Biochemist: How does a nanobody grip a site where polar amides and an aspartate lie among greasy side chains? The target is folylpolyglutamate synthase/dihydropteroate synthase from Pseudomonadota.

The target sequence: MAPKNNPLKLNPLQLRTLTILQGLASIPGTAVQEPNGEITIVQFPQPHGDHFHLGNAVVATKDTTGLFNEAVWNALARKGLARTDWPHRITLTIDGLQYNTGLAGEIFHASGH

The starting nanobody: EVQLVESGGGLVQPGGSLRLSCAASGFTFSEYVMSWVRQAPGKGLEWIGRIYFLGSTYYNPSLKSLVTISRDNSKNTLYLQMNSLRAEDTATYYCARVRKNSGRNSFIGLDGIDYWGQGTTVTVSS

Computed backbone of the complex, before any changes:
Amino acid sequence: MAPKNNPLKLNPLQLRTLTILQGLASIPGTAVQEPNGEITIVQFPQPHGDHFHLGNAVVATKDTTGLFNEAVWNALARKGLARTDWPHRITLTIDGLQYNTGLAGEIFHASGH
Amino acid sequence: EVQLVESGGGLVQPGGSLRLSCAASGFTFSEYVMSWVRQAPGKGLEWIGRIYFLGSTYYNPSLKSLVTISRDNSKNTLYLQMNSLRAEDTATYYCARVRKNSGRNSFIGLDGIDYWGQGTTVTVSS
């Protein structure tokens, strides 16, 4: 699937990873808000078989491979969407928080199933 | 045909609480960063805060303890909860849409807003 508006030309793994990071940024306990409005992810999920939980949502494990890929973190940083401290934490910039990937509905599923 | 319609304004006593709603239509609500802005009588616009696609928020530091922004993407609705209201919170409150990001827009408060609601008036008076 290709998003309609992807001016920084993120590849599919980068888009999926950014989408998941935006979700983690919204979950209390996984992220810390910095004084400047950037958000640092400090806890990464542990998969439970073929999925993991993110608040009330479920994410397929296959979509999470970029979370543990240094090259993906570096690509997001080069594009101004993140600042990185591999492998410990990643901070979404304001641009990273607002970048529309178009993938949230595809990646996040209701956990009541 | 983008529409943003605020509701929930009215008269409230000092120390009271109020929840404003903004019904959105004419666009895919879940794809947009949304914002609240207010304007006190005779004053300029004051940015209240923003809410990202999945519910992360960032507030004007001077208002951070007084307000909570939330959204319900399934109902296309943006909310503003205000507590411990004071006379200086008397204002017209606007729902605002932030245009889709094309990568390198640093936002300072009001930057990037492309549609505004008509506003709802909150009066804090004893």

Structural biologist: Burying polar groups costs them their water, so a binder has to balance packing with hydrogen bonding. Every structure and outcome here is computed rather than measured. Numbering runs sequentially along each chain, without an antibody scheme.

Biochemist: In the binder's CDR3, K100 grazes target N5 and N100, and S106 grazes target D95. Is K100P/S106K a gain, a loss or neutral for binding?

Structural biologist: A predicted loss. P100 has no steady contact, K106 only brushes target D95 and Q98, and binder S56 loses its hydrogen bonds to the target backbone. Proline may constrain the loop unfavorably.

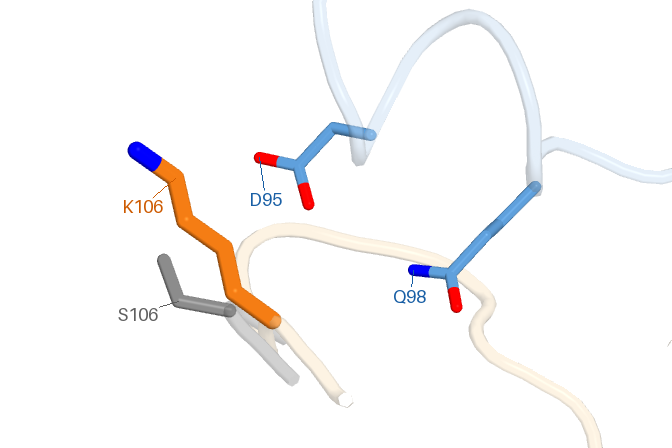
S106K beside target D95 and Q98, with the old side chain gray, the new orange and the target blue. Dashes in these pictures mark polar contacts in a single prediction; a bond that most other predictions lack is treated as absent in the text.

Biochemist: In CDR2, Y52 rests against target L97 and Q98, while L54 meets target Q22 and F108 and hydrogen-bonds through its backbone to S26. Does Y52I/L54Y bind better?

Structural biologist: No, it is predicted to be far worse, with no reliable placement. Either replacement could spoil the packing.

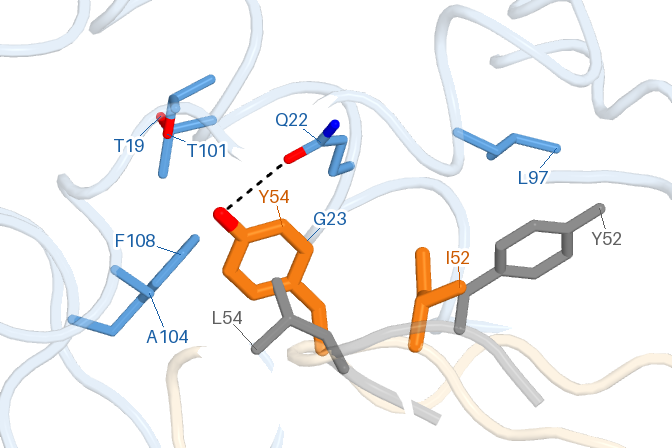
Y52I/L54Y near target Q22, L97 and F108.

Biochemist: L54T/K100L alters that same leucine and the lightly engaged lysine. Weaker or stronger than the running best?

Structural biologist: Much weaker, by prediction, and its position is uncertain. Threonine may be too short and polar to substitute for leucine.

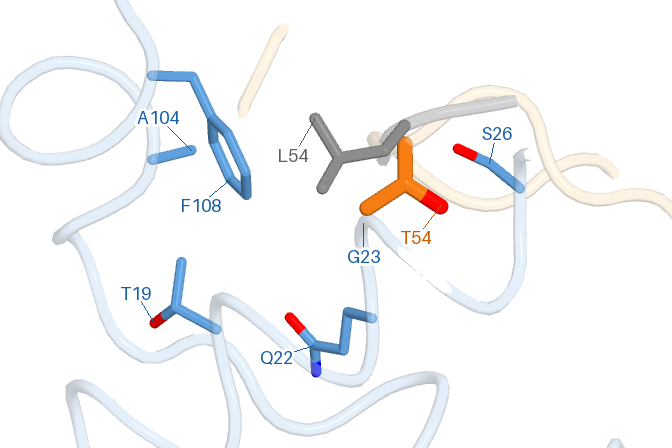
L54T, overlaid on the earlier pose, near target Q22 and F108.

Biochemist: Binder E31, in CDR1, bonds through its backbone to target N100. True or false: E31Y/L54N, again removing the leucine beside target F108, outperforms the running best.

Structural biologist: False, it is expected to fall far short, with no convincing complex. Burying an amide where leucine sits could be costly.

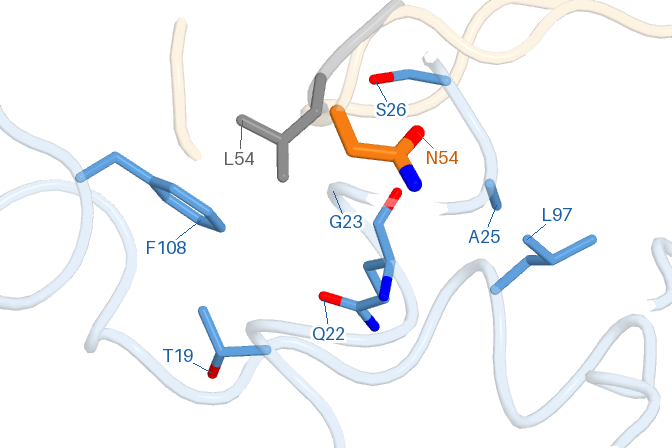
L54N, overlaid on the earlier pose, near target Q22, S26 and F108.

Biochemist: Binder R50 skims target I94 and Q98, and binder G103 skims target P7, L8, D95 and Y99. How would you label R50S/G103A?

Structural biologist: A large predicted loss, without a dependable pose. Such light contacts don't explain it, though arginine's reach or glycine's flexibility may matter.

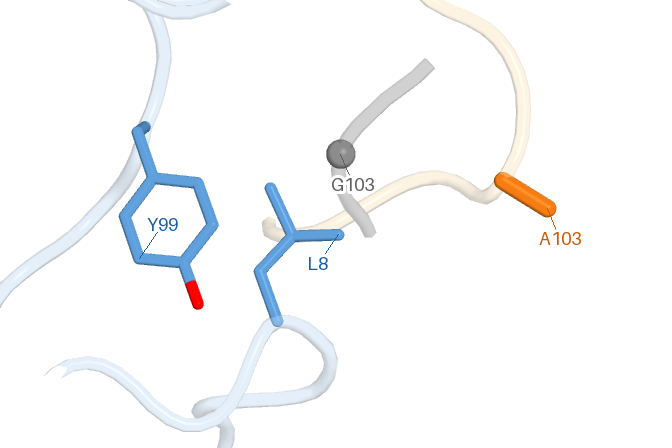
G103A, overlaid on the earlier pose, near target L8 and Y99.

Biochemist: In CDR3, R104 brushes target K79, G80 and D95, and N105 brushes that aspartate too. Does R104K/N105Y improve binding?

Structural biologist: No, it models as far worse. No trustworthy arrangement emerges, and the cause is unclear.

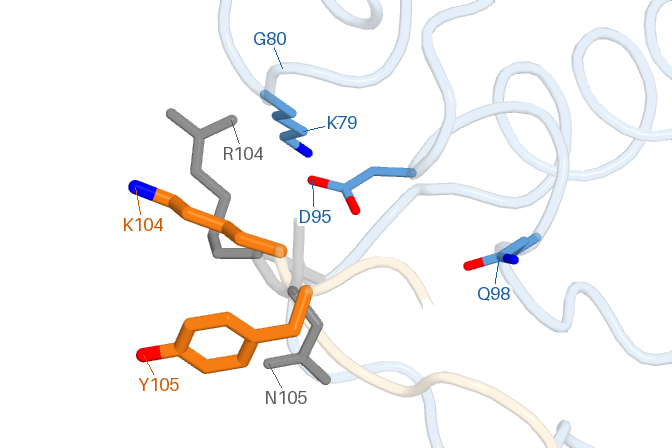
R104K/N105Y near target K79, G80, D95 and Q98.

Biochemist: Binder S56 hydrogen-bonds to the backbone of target A25 and S26, near the leucine on target Q22. Would L54H/S56T be weaker or stronger?

Structural biologist: Far weaker is the prediction, with no settled docking. Histidine's polarity or threonine's branching might disturb CDR2.

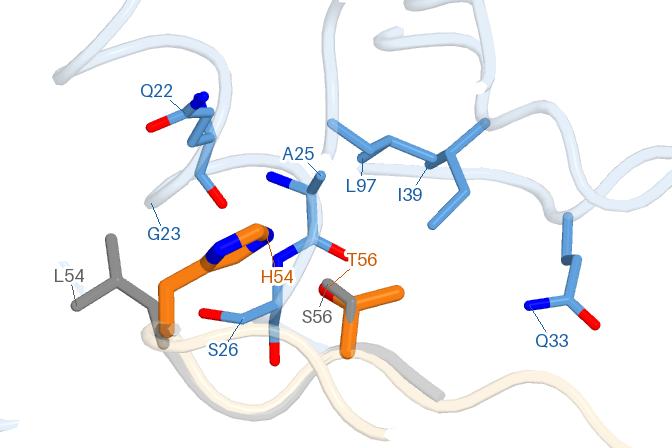
L54H/S56T, overlaid on the earlier pose, near target Q22, A25 and S26.

Biochemist: True or false: Y52V alone, removing the ring against target L97 and Q98, beats the running best.

Structural biologist: False, it underperforms in the model and cannot be placed reliably. Valine probably cannot cover that helix surface as a ring does.

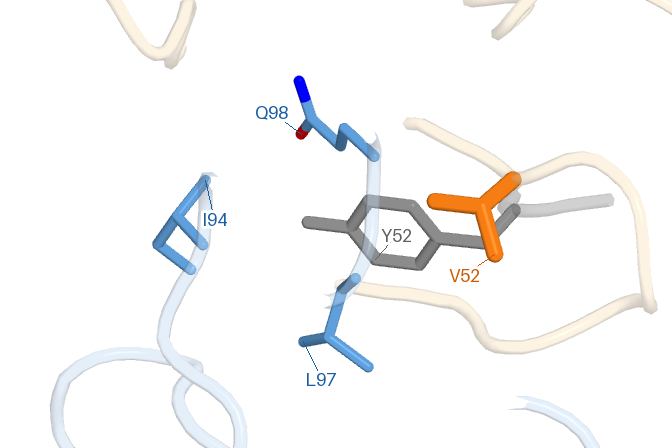
Y52V near target I94, L97 and Q98.

Biochemist: K100N replaces the lysine grazing target N5 and N100. Gain, loss or neutral?

Structural biologist: A predicted gain, so K100N enters the running best. The asparagine merely brushes target N100, while binder L54 adds packing against target G23. The benefit may be indirect.

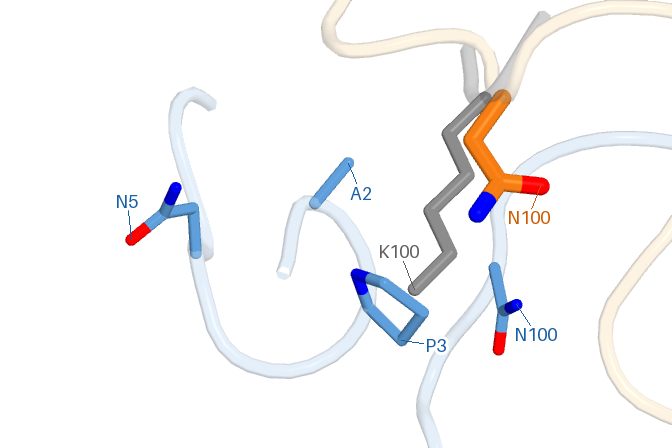
K100N near target A2, P3, N5 and N100.

Biochemist: Binder N105 now lightly touches target D95 and Q98. Is binding better with N105K?

Structural biologist: No, it is computed to be worse. Lysine keeps those faint contacts without forming a salt bridge. Binder E31 loses its bond to target N100, and binder R104 its packing against target K79, suggesting shifted loops.

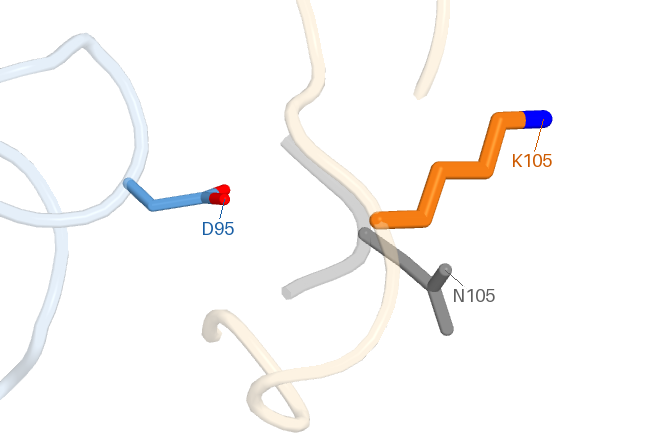
N105K beside target D95.

Biochemist: Binder Y58 lies against target N36 and G37, and Y52 against target L97 and Q98. Is Y52F/Y58T weaker or stronger?

Structural biologist: Much weaker, as modelled. F52 keeps its packing and T58 meets target Q33, G37 and I39. However, hydrogen bonds from binder R50 to target Q98 and from binder T57's backbone to target Q33 disappear, which may account for the drop.

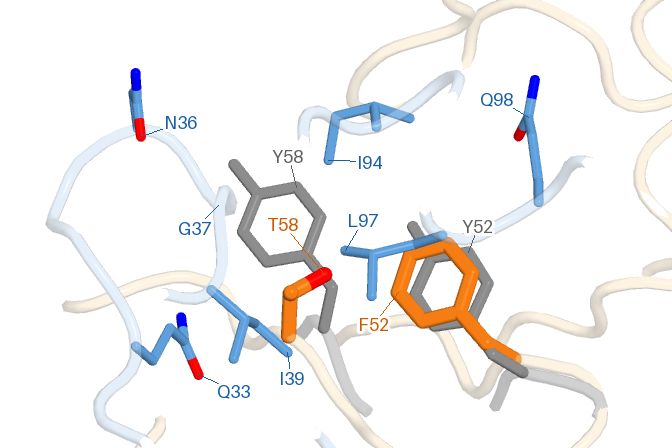
Y52F/Y58T near target Q33, G37, L97 and Q98.

Biochemist: In CDR2, G55 just reaches target S26. True or false: G55L outperforms the running best.

Structural biologist: False, predicted binding falls. Leucine still only skims target S26, although binder Y58 gains a bond to target P35's backbone. Perhaps the turn needs glycine's flexibility.

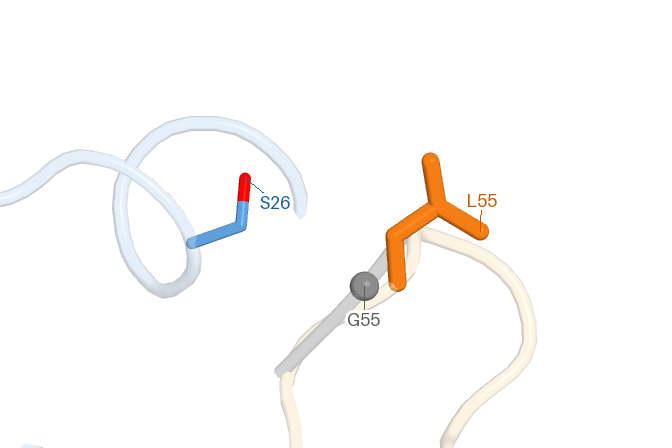
G55L beside target S26.

Biochemist: Neither Y32 in CDR1 nor D111 in CDR3 steadily contacts the target. What label does Y32H/D111V get?

Structural biologist: A computed loss. Neither new residue makes steady contact, and binder E31 loses its backbone bond to target N100. The original residues may support loop shape.

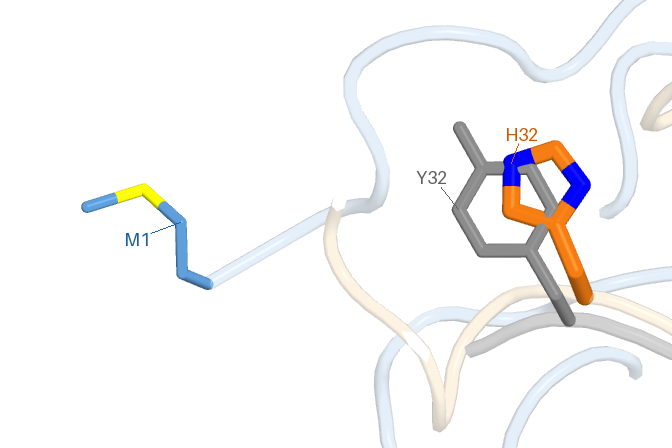
Y32H with target M1.

Biochemist: Binder L54 sits against target Q22, G23 and F108, while binder N101 grazes target D95 and Q98. Does L54F/N101Y bind better?

Structural biologist: Yes, by prediction, and both replacements join the running best. F54 keeps leucine's contacts and adds target A104, while Y101 spreads across target P7, L8, D95, Q98 and Y99. The added packing probably outweighs contacts lost by binder E31 and R104, though neither ring can be credited alone.

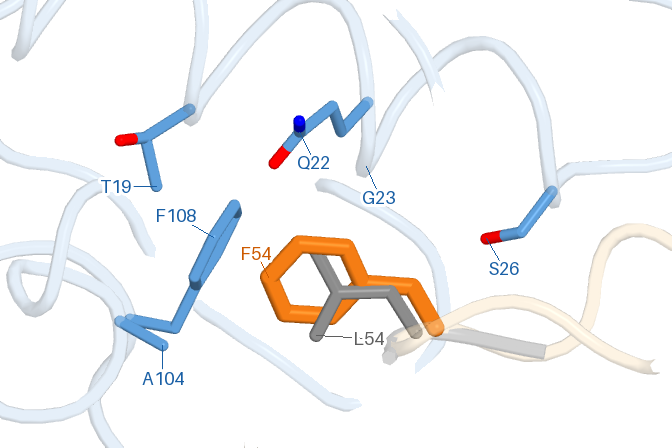
L54F near target Q22, G23, A104 and F108.

Biochemist: S56N replaces the serine bonded to the backbone of target A25 and S26. Weaker or stronger?

Structural biologist: Probably neither: predicted binding is roughly equal, so serine stays. Asparagine trades those bonds for packing against target S26 and I39, and binder E31 gains a bond to target N100, plausibly compensating.

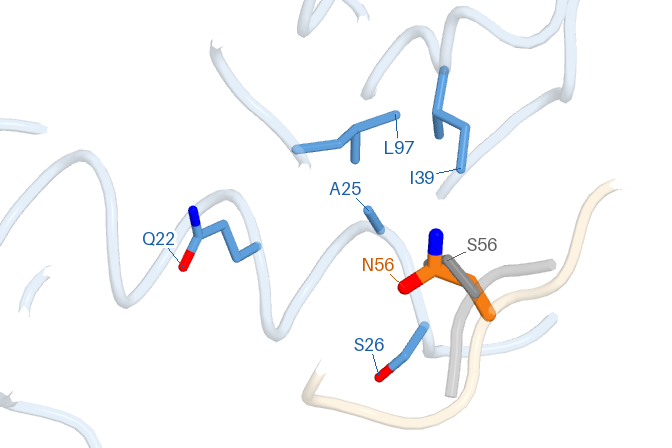
S56N near target A25, S26 and I39.

Biochemist: True or false: S56H, at that same hydrogen-bonding serine, beats the running best.

Structural biologist: False, it is expected to bind worse. Histidine contacts target S26 and I39 and bonds to Q33, but the backbone bonds go and binder Y52 loses its packing against target Q98. The bulkier ring may displace CDR2.

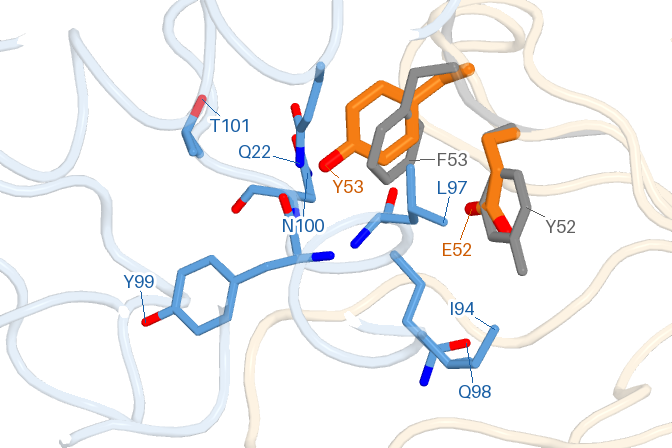
Y52E/F53Y, overlaid on the earlier pose, near target L97, Q98, Y99 and N100.

Biochemist: And Y52E/F53Y? Binder Y52 covers target L97 and Q98, and binder F53 covers target Q22, Q98, Y99 and N100. Gain, loss or neutral?

Structural biologist: A large predicted loss, with no credible placement, for a design that falls between S56N and S56H in the series. Burying a charge beside target L97 is a plausible cause, although the added hydroxyl could contribute.

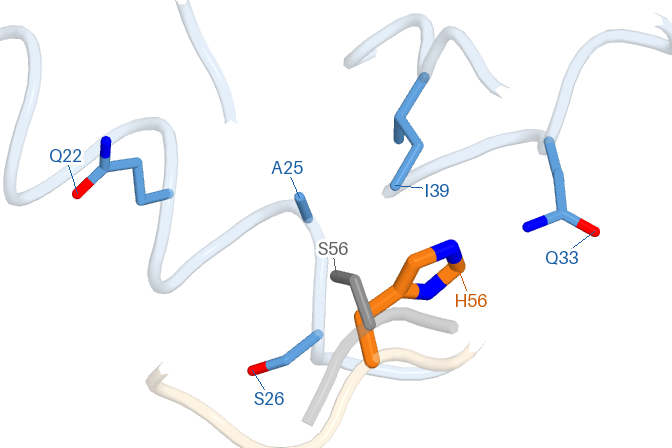
S56H near target A25, S26, Q33 and I39.

Biochemist: Binder N100 brushes target Q98 and N100, and binder N105 brushes target D95. Does N100L/N105K bind better?

Structural biologist: Yes, the prediction improves, and both are kept. L100 only grazes target N5, and K105 target D95. Elsewhere, the backbones of binder E31 and Y101 gain bonds to target N100 and N5 respectively, and binder Y58 adds packing against target Q33. Since N105K alone hurts an earlier design, leucine or the changed surroundings may make the difference.

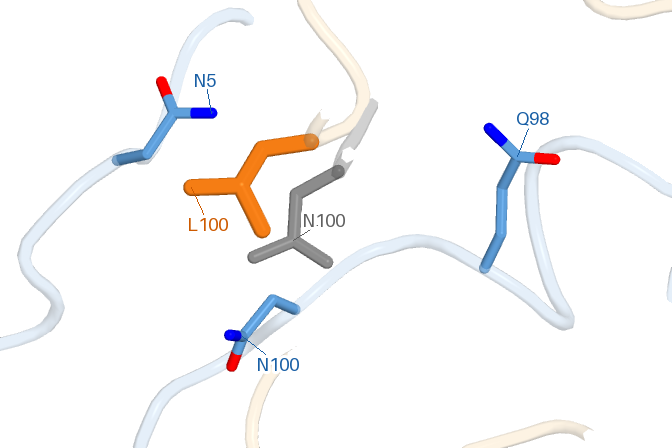
N100L near target N5, Q98 and N100.

Biochemist: Which design is best overall?

Structural biologist: L54F/K100L/N101Y/N105K, predicted to bind far better than the start, with a confidently modelled interface.

Its sequence: EVQLVESGGGLVQPGGSLRLSCAASGFTFSEYVMSWVRQAPGKGLEWIGRIYFFGSTYYNPSLKSLVTISRDNSKNTLYLQMNSLRAEDTATYYCARVRLYSGRKSFIGLDGIDYWGQGTTVTVSS

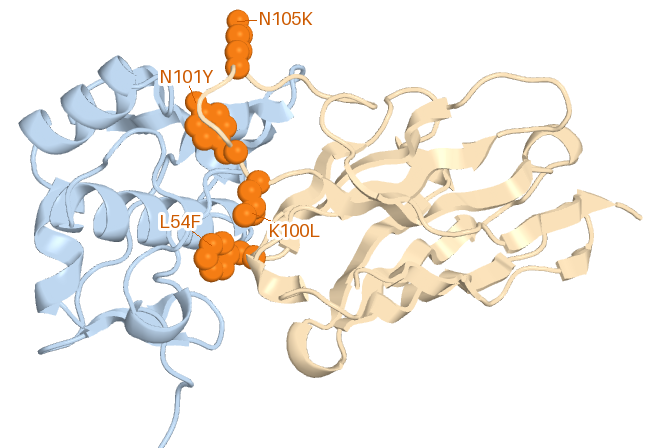
The final complex, with the target pale blue, the binder pale orange and side chains differing from the start as orange spheres.

Biochemist: What does this target want from a binder?

Structural biologist: The predictions favor aromatic packing around target Q98, supplied by binder Y52, F53 and Y101. Binder F54 meets target Q22, and binder Y58 covers target Q33, N36 and G37. Polar partners complete the grip: binder R50 bonds to target Q98, S106 to target D95 and Q98, and the small S56 to the target backbone, though asparagine is tolerated there.

They disfavor nonaromatic residues at binder position 52, leucine for G55 and histidine at 56. Designs with polar groups at 54, even tyrosine, fare badly, although each carries a second replacement. Positions 100 and 105 make little direct contact, so their replacements are best judged together with the surrounding loop.